The starting design is an 87-residue helical minibinder set against a bacterial glyoxalase/bleomycin resistance protein/dioxygenase. Its first and third helices meet the target, while the second stays clear. All structures and binding outcomes here come from computation, and none has been measured.

Target sequence: MQLNPYLFFNGQCQSAFQFYEQCLGGKVETIMPYEGSPMEDQVPPEWRNKVMHAELTVNNRVLMGSDGMPGEYEVPKGFSVSLNMDDPAKAEQIFQALAENGTVSMPIQETFWAIRFGMVTDQFSIPWLINCDKPA

Starting binder sequence: SKMNYTRRALQSLVRLMRITIRRALKEAKNKKELRKRLEKIRKKLDEIVEEFAEAGDKDSEETRQEFADELTALSKELKEVREKIKQ

Co-folded model of the target and the binder:
């Protein structure tokens, strides 16, 4: 059993996944457009170059996403993608990268429970938590 | 053209088609005959998904392409109904 986040975008999924590859590292394994897929005829011509399915692999975890059906997009709310790591310098780097043209709701900082913790909504409206725990 | 479909990409296609059927059913609220056709399409989708699930140990690029071809045929049927809903 795998638990994988599936992110929705409004035409920006390819740009978002290339951005995440740069911010997080890893590899964009799959970008499949609607064009040439079984769903090609279910979307208007201007949507056919949008992403039907995308995958990014980071440390053997898979993040997925798509540009959903036209008119189905809603700005994501009520969740965050949590990135947890051991290196506080890497946590700073990733936070600052994700924050580019985004909205910081909690600047990355030391907290009671973490050497580094921050909250940011990126330029594609995806909310992130960056966490680096204090050593046990 | 031929795509190299992964299992996850096929699952996304199924999800997108289910969403499309659900929206079409809402749009056809007072169109009994079109709703019957949409329910048949939904049942066919469930059958196609079940066939692919039964192929689990035999999962191959060829099997995934056959599944995608069946989804394409069903998508054409869905497109025809959706166009009639707009009439």
């Amino acid at each position: 059993m795998q638990l994988n986040p599936y992110l929705f975008f409004n035409g920006q999924c390819q740009s978002a996944f290339q951005f995440y590859e740069q911010c997080l590292g890893g590899k964009v394994e799959t970008i499949m457009p609607y064009e040439g897929s079984p769903m090609e005829d279910q979307v208007p011509p201007e949507w056919r170059n949008k992403v039907m399915h995308a995958e990014l692999t980071v440390n053997n975890r898979v993040l997925m996403g798509s540009d959903g059906m036209p008119g189905e997009y809603e700005v994501p709310k009520g969740f965050s993608v949590s990135l947890n790591m051991d290196d506080p310098a890497k946590a700073e780097q990733i936070f600052q990268a994700l924050a580019e043209n985004g909205t910081v709701s909690m600047p990355i900082q030391e907290t009671f429970w973490a050497i580094r913790f921050g909250m940011v909504t990126d330029q594609f409206s995806i909310p992130w938590l960056i966490n680096c725990d204090k050593p046990a | 053209s031929k795509m190299n479909y992964t299992r996850r990409a096929l699952q996304s296609l199924v999800r997108l088609m289910r969403i499309t059927i659900r929206r079409a059913l809402k749009e056809a609220k007072n169109k009994k005959e079109l709703r019957k056709r949409l329910e048949k399409i939904r049942k066919k989708l469930d059958e196609i998904v079940e066939e692919f699930a039964e192929a689990g140990d035999k999962d191959s690029e060829e099997t995934r392409q056959e599944f995608a071809d069946e989804l394409t045929a069903l998508s054409k049927e869905l497109k025809e109904v959706r166009e009639k809903i707009k009439q």

Helix 1 lies across the target's strands, near Tyr6, Phe8, Met52 and His53, and presses leucines against a loop carrying Pro38 and Met39. The binder's N-terminal loop reaches the target's Met32 and Pro33, and helix 3 runs past the target's Pro38, Asp41 and Gln42. Every swap is made in the binder, and each variant is compared with the baseline, the best design up to that point.

## Histidine at position 8

What does Arg8→His do in helix 1? It leaves predicted binding about the same, so the baseline stands. Arginine forms a salt bridge with the target's Glu55 and packs on Val62 and Met64, whereas the shorter histidine keeps only Met64. The binder's Thr6 picks up a hydrogen bond to Glu55, which may make up for the missing bridge.

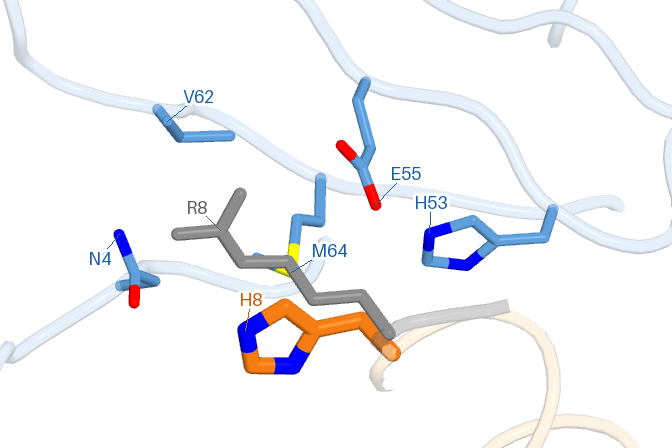
Arg8→His near the target's Glu55, Val62 and Met64, with the old side chain gray, the new one orange and target residues blue. These views use one predicted model apiece and draw its polar contacts as dashes; the text goes by what most predictions agree on, which may be fewer bonds.

## Aspartate at position 78

How does Leu78→Asp fare in helix 3? It underperforms in silico and is dropped. Leucine packs against the target's Gln42, and aspartate replaces that packing with a hydrogen bond. The binder's Arg82 also loses its bond to the Gln42 backbone. The new polar contact probably does not repay the cost of drawing a charged group away from water.

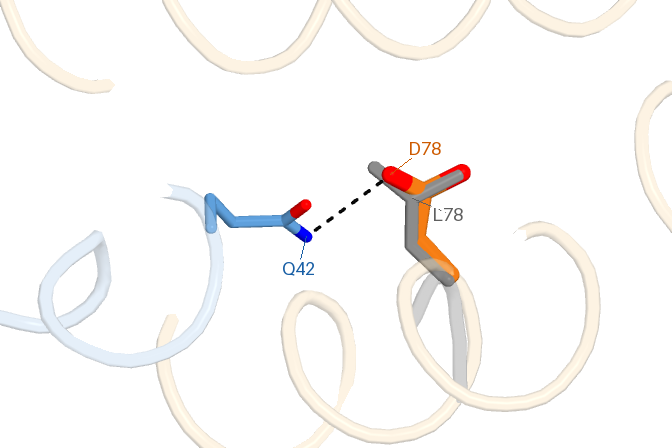
Leu78→Asp beside the target's Gln42.

## Histidine at position 19

What follows from Ile19→His in helix 1? The variant ties with the baseline in silico, and isoleucine stays. Both side chains pack on the target's Glu72, and histidine adds a hydrogen bond to it. A glutamate in a loop may be just as well served by water, leaving little to gain.

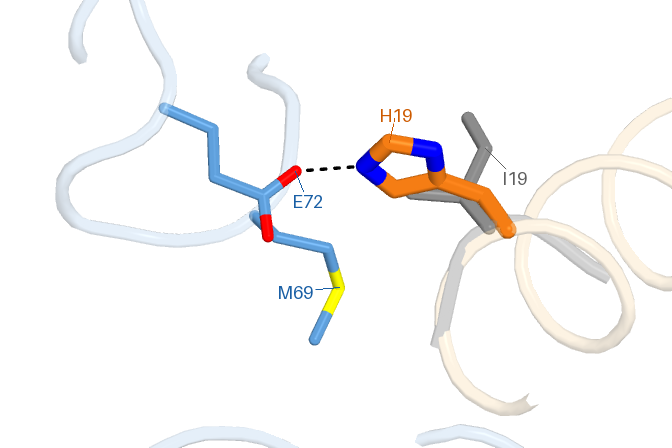
Ile19→His near the target's Met69 and Glu72.

## Lysine at position 78

How does Leu78→Lys compare? It brings a predicted loss and is set aside. Lysine's hydrocarbon stem still packs on the target's Gln42, but the neighboring binder residue, Lys79, loses its hydrogen bond to the target's Asp41 backbone. With aspartate also unfavorable, this position seems to dislike charge of either sign.

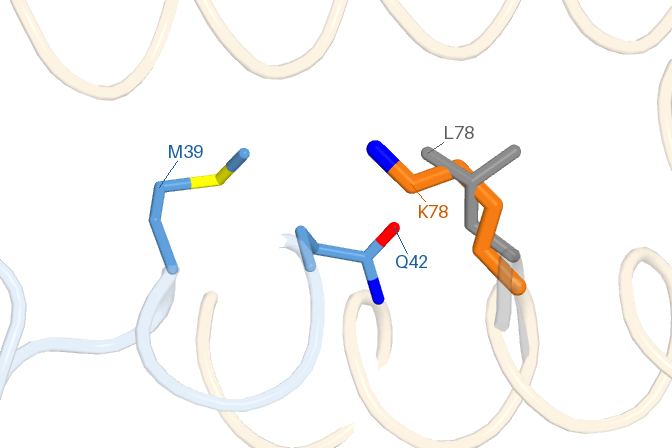
Leu78→Lys near the target's Met39 and Gln42.

## Threonine at position 15

What is the effect of Arg15→Thr in helix 1? Predicted binding hardly moves, and arginine is retained. It hydrogen-bonds to the target's Tyr6 and lies against both Tyr6 and Phe8, while threonine only grazes Phe8. The binder's Ser12 now packs on Tyr6, perhaps offsetting what is lost.

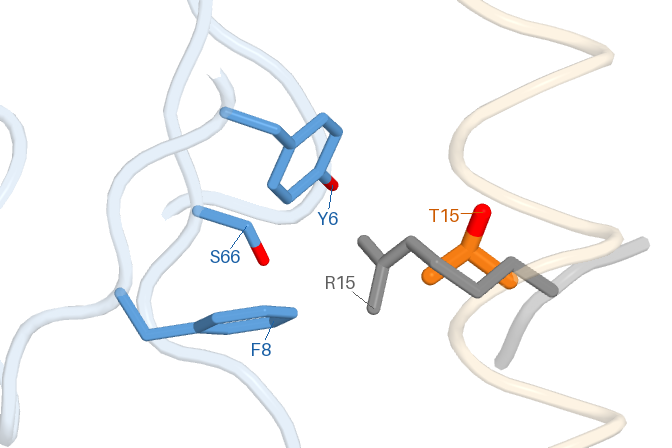
Arg15→Thr near the target's Tyr6, Phe8 and Ser66.

## Positions 8, 68 and 78

What happens with Arg8→Asp/Ala68→Leu/Leu78→Ala? The combination is level with the baseline in silico and is not adopted. Asp8 puts a negative charge near the target's Glu55, although the binder's Thr6 again bonds to that glutamate. In helix 3, Leu68 packs on the target's Pro38, which alanine only brushed, and Ala78 nearly lets go of Gln42. Gains and losses may cancel, but the swaps cannot be judged separately.

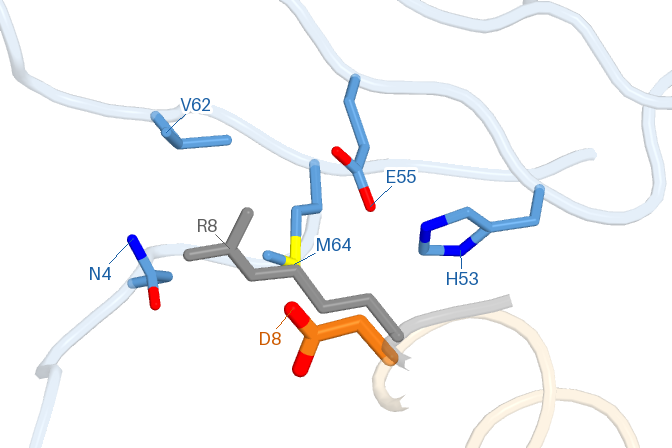
Arg8→Asp near the target's His53, Glu55, Val62 and Met64.

## Positions 3, 9 and 79

How does Met3→Leu/Ala9→Leu/Lys79→Arg perform? It is predicted to weaken binding and is discarded. In the N-terminal loop, Leu3 trades the target's Pro33, Gly36 and Ser37 for Met32. In helix 1, Leu9 adds the target's Met52 to alanine's contacts with Met32 and His53. Arg79, in helix 3, keeps the bond to the target's Asp41 backbone but approaches the like-charged Arg48. Lost loop packing, crowding or repulsion could each contribute.

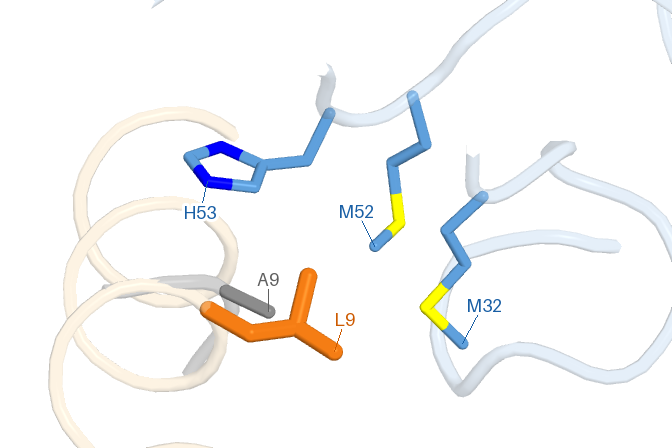
Ala9→Leu near the target's Met32, Met52 and His53.

## Asparagine at position 12

What does Ser12→Asn do in the middle of the helix 1 contact face? It outperforms the baseline in silico and is carried forward. Serine hydrogen-bonds to the target's Tyr6 and His53. Asparagine keeps the Tyr6 bond, packs on that ring and exchanges His53 for a bond to the Met52 backbone. Its longer amide can both donate and accept hydrogen bonds, which plausibly suits this site. Nearby, the binder's Arg15 gains a salt bridge to the target's Glu72, and its Thr6 bonds to Glu55.

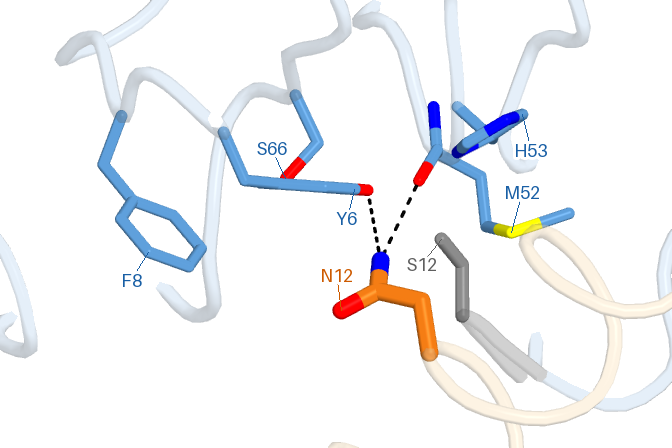
Ser12→Asn near the target's Tyr6, Met52 and His53.

## Positions 3, 19 and 68

What comes of Met3→Glu/Ile19→Leu/Ala68→Trp? The result is a predicted loss, so the Asn12 baseline remains. Methionine rests on the target's Met32 in this baseline, but Glu3 finds no lasting partner. Leu19 packs more fully than isoleucine on the target's Met69 and Glu72, and Trp68 spreads over Met32, Ser37 and Pro38. The added packing does not carry the variant, and the contacts do not identify which swap is responsible.

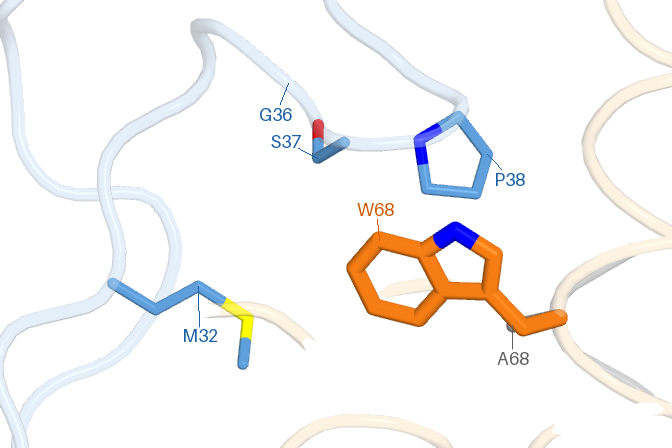
Ala68→Trp near the target's Met32, Ser37 and Pro38.

## Glycine at position 8

How does Arg8→Gly turn out? It is predicted to strengthen binding and joins Asn12 in the baseline. By this stage arginine packs only on the target's Met64, and glycine makes just glancing contact with His53, Glu55 and Met64. However, the binder's Ala9 gains a backbone hydrogen bond to His53, and its Thr6 packs on Glu55. Glycine usually costs helix stability, but here it may let the helix settle closer to the strands, an advantage not apparent with histidine or aspartate.

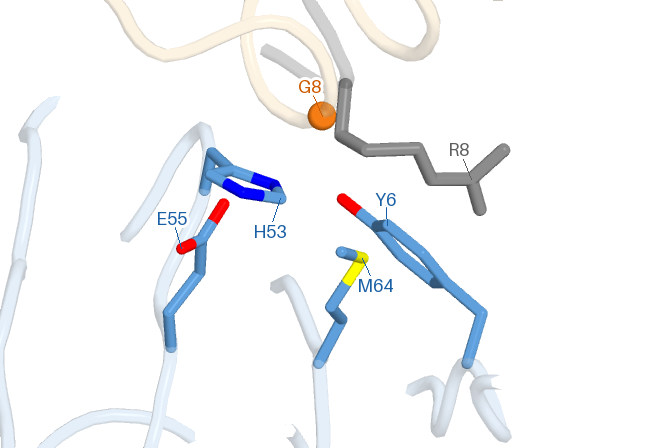
Arg8→Gly near the target's His53, Glu55 and Met64.

## Lysine at position 25

What is the outcome of Leu25→Lys in helix 1? It is predicted to diminish binding, and leucine is kept. Neither residue holds a steady contact with the target, so direct contacts cannot explain the result. The binder's Leu13 does lose its packing on the target's Met39, which could mean that Leu25 helps support the shape of the helical bundle.

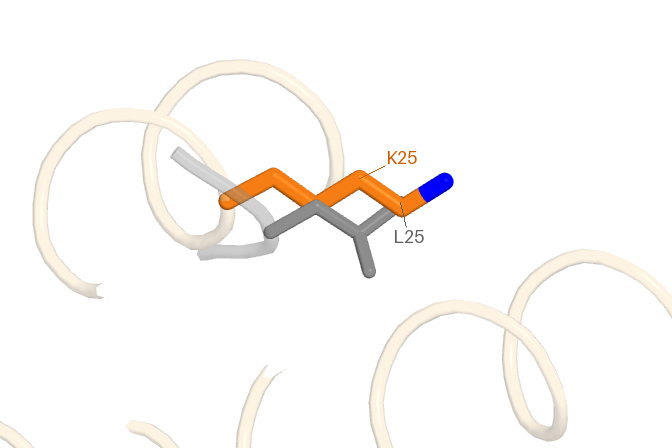
Leu25→Lys, with no target residue close enough to be drawn.

## Positions 3, 12 and 20

How does Met3→Tyr/Asn12→Glu/Thr20→Ala compare? It underperforms in silico and goes no further. Tyr3 packs on the target's Met32 and Pro33 instead of Gly36, and Ala20 in helix 1 settles against Gln42, which threonine only skims. Glu12 bonds to the target's Ser66 but gives up asparagine's bonds to Tyr6 and the Met52 backbone. Putting a charge in that site is a plausible cause, though it is not tested alone.

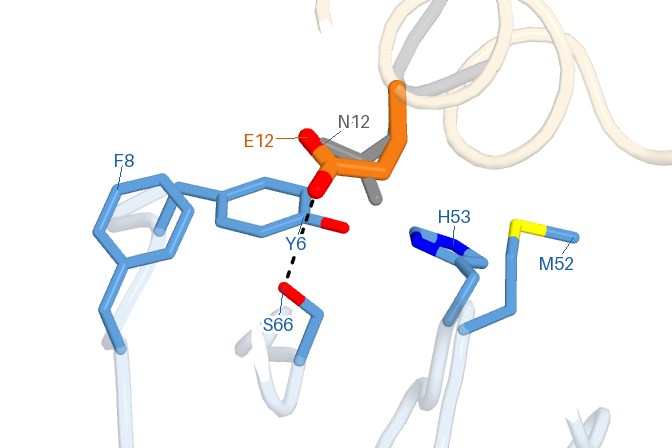
Asn12→Glu near the target's Tyr6, Met52 and Ser66.

## Positions 3, 37 and 86

What does Met3→Tyr/Arg37→Glu/Lys86→Ala change? It gives no clear predicted gain or loss, and the baseline is unchanged. Tyr3 again leaves the target's Gly36 for Met32 and Pro33, nonpolar surfaces that suit an aromatic ring. Binder positions 37 and 86, in helices 2 and 3, have no steady target contact before or after. Tyrosine appears tolerated, with no evident benefit in this company.

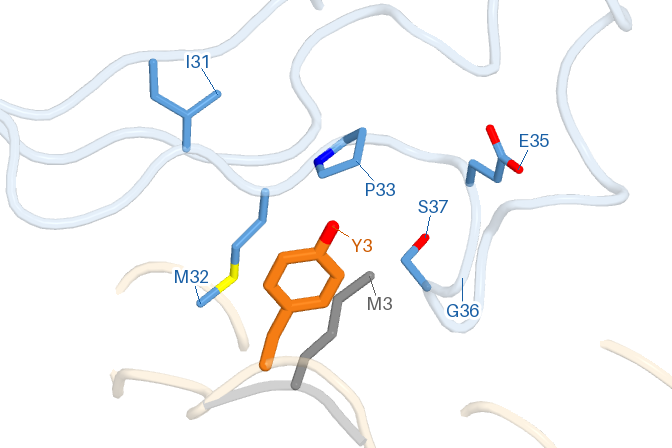
Met3→Tyr near the target's Met32, Pro33 and Gly36.

## Lysine at position 82

What happens with Arg82→Lys in helix 3? Predicted binding is essentially unchanged, so arginine stays. Both side chains hydrogen-bond to the target's Gln42, although the binder's Leu78 loses its packing there in the variant. Either long, positively charged donor seems able to do this job.

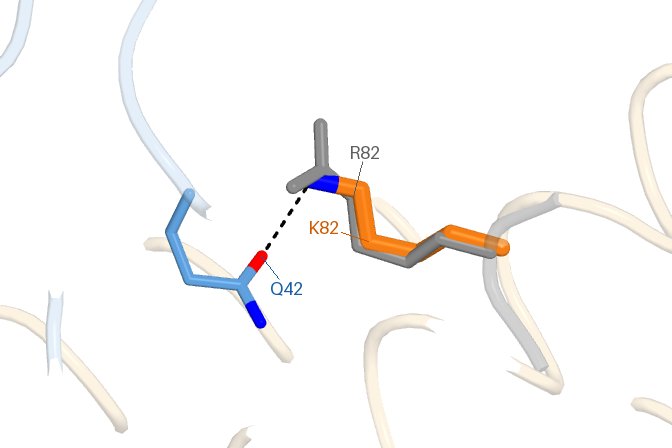
Arg82→Lys beside the target's Gln42.

## Asparagine at position 23

How does Arg23→Asn fare in helix 1? A predicted loss follows, and the swap is not kept. In this baseline, arginine hydrogen-bonds to the backbone of the target's Pro70. The shorter asparagine bonds to Glu72 instead, and the salt bridge to Glu72 passes from the binder's Arg15 to its Arg22. Arginine's reach may hold this target loop in a more favorable arrangement.

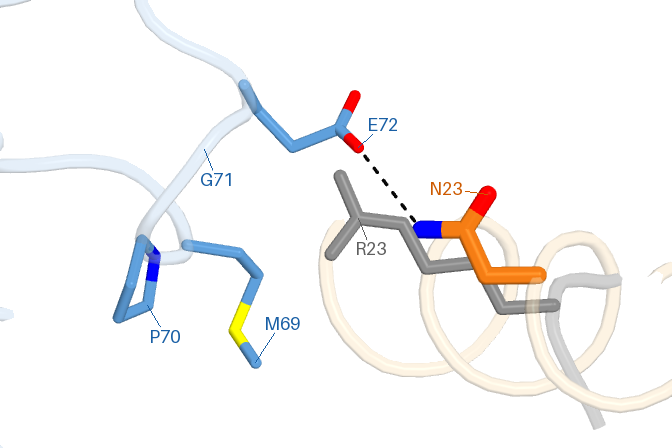
Arg23→Asn near the target's Pro70 and Glu72.

## Positions 3, 17 and 49

What results from Met3→Tyr/Met17→Leu/Val49→Ala? The variant is predicted to boost binding, and all three swaps enter the baseline. Tyr3 moves from the target's Gly36 onto Met32 and Pro33, while Leu17 in helix 1 preserves methionine's packing on Met39. Position 49, in helix 2, stays away from the target, and the binder's Leu16 gains contact with the target's Met52. Snugger nonpolar packing may be the reason, but no single swap can take the credit, especially as Tyr3 also appears in a level variant and a losing one.

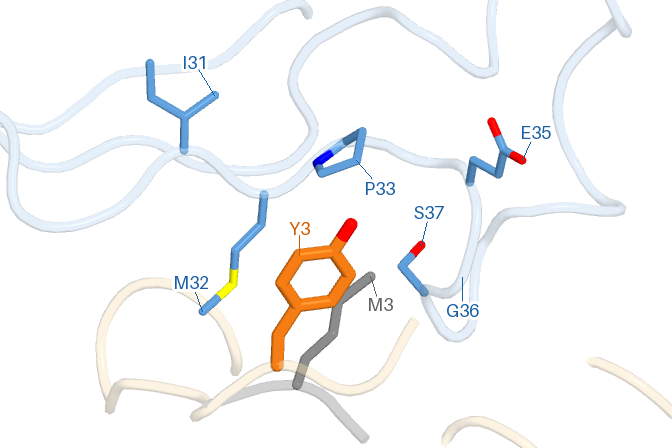
Met3→Tyr beside the target's Met32, Pro33 and Gly36.

## Aspartate at position 75

What does Ser75→Asp do in helix 3? It is predicted to weaken binding, so serine remains. Serine hydrogen-bonds to the target's Pro38 backbone and engages Gln42 through both its side chain and its own backbone. Aspartate keeps a side-chain bond to Gln42 and packs on it, but cannot ordinarily donate a hydrogen to a backbone carbonyl. The binder's Leu71 and Leu78 also lose their packing, suggesting that a small hydroxyl seats this helix better.

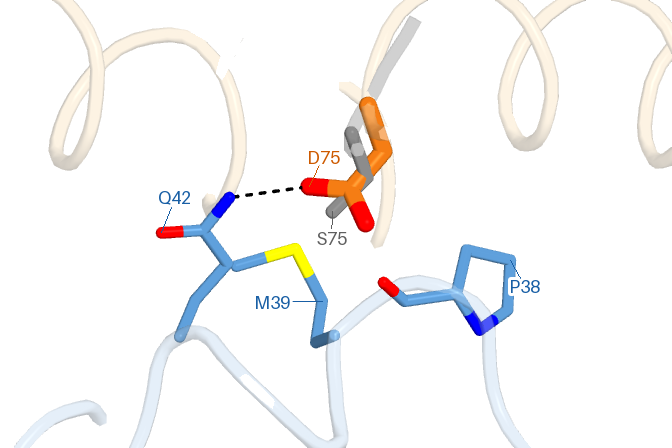
Ser75→Asp near the target's Pro38, Met39 and Gln42.

## Positions 9, 16 and 19

How does Ala9→Met/Leu16→Asn/Ile19→Arg perform along helix 1? It brings a large predicted loss and is rejected. Met9 reaches the target's Thr30 but forfeits alanine's backbone bond to His53. Asn16 loses the target's Tyr34 and Met52, leaving a polar amide against Met39 and Met69. Arg19 abandons Met69 for a salt bridge to the target's Glu72, while the binder's Arg15 loses that bridge and Arg23 releases the target's Pro70. Disrupting the hydrophobic center is a likely factor, though the swaps are not separated.

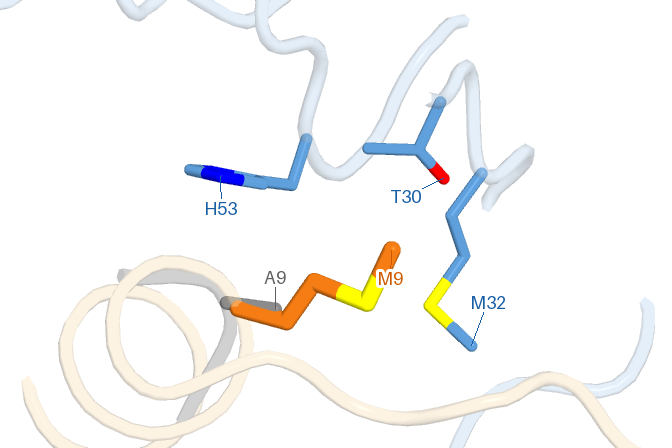
Ala9→Met near the target's Thr30, Met32 and His53.

## Isoleucine at position 16

What is the effect of Leu16→Ile? It underperforms in silico, and leucine is retained. Leucine nestles among the target's Tyr34, Met39, Met52 and Met69, and isoleucine keeps all of these except Met52. The two are equal in size and similarly hydrophobic, so shape probably matters: isoleucine branches closer to the backbone and seems to fill the pocket less well.

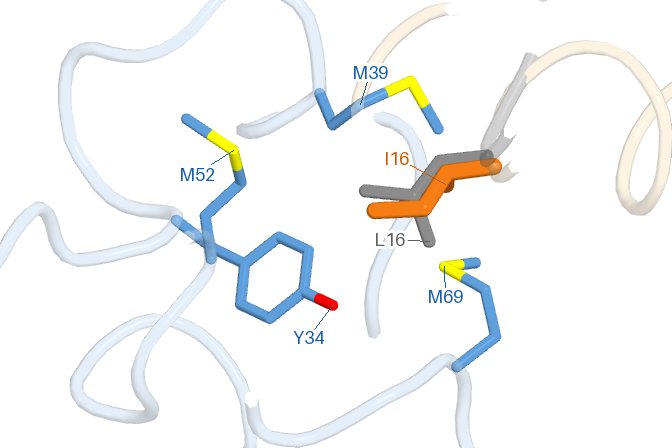
Leu16→Ile among the target's Tyr34, Met39, Met52 and Met69.

## The resulting design

The best design carries Met3→Tyr/Arg8→Gly/Ser12→Asn/Met17→Leu/Val49→Ala. It far outperforms the starting design in silico, and its interface is predicted with confidence.

Final binder sequence: SKYNYTRGALQNLVRLLRITIRRALKEAKNKKELRKRLEKIRKKLDEIAEEFAEAGDKDSEETRQEFADELTALSKELKEVREKIKQ

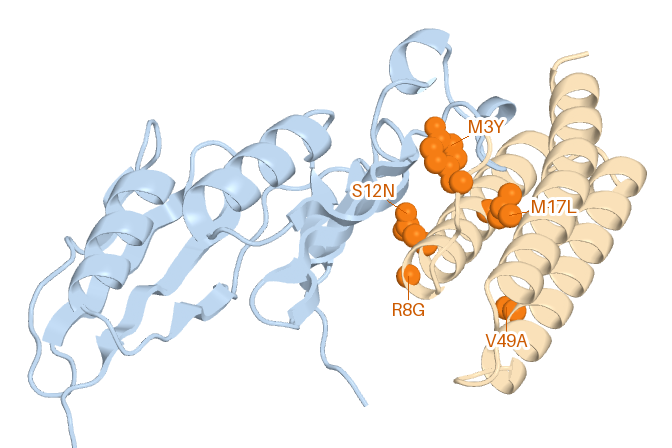
The final complex, with the target pale blue, the binder pale orange and side chains that differ from the start shown as orange spheres.

## What this target wants

The predictions favor a nonpolar center on helix 1, with binder Leu13, Leu16 and Leu17 covering the target's methionine-rich patch and leucine preferred over isoleucine at 16. Toward the strands, they favor glycine at binder position 8, which appears to let Ala9 bond to the target's His53, and asparagine at 12, which links the target's Tyr6 and Met52 backbone. Alanine is the safer choice at 9, although larger residues appear there only in combinations. In the N-terminal loop, binder Tyr3 and Tyr5 cover the target's Met32, and Thr6 bonds to its Glu55.

At the edges, the predictions favor binder Arg23 reaching the target's Pro70 backbone, and Ser75 bonding to its Pro38 and Gln42. Binder position 78 does best uncharged, and 82 accepts arginine or lysine. Positions 15 and 19 show some latitude.

The changes to avoid, by these predictions, are aspartate at 75, either charge at 78, a short amide at 23 and lysine in place of Leu25, even though that leucine lies off the interface. Polar residues at 16 and a charge at 12 are also suspect, on evidence from combined swaps. An extra hydrogen bond or salt bridge does not reliably bring a predicted gain here, and close fit appears to matter more.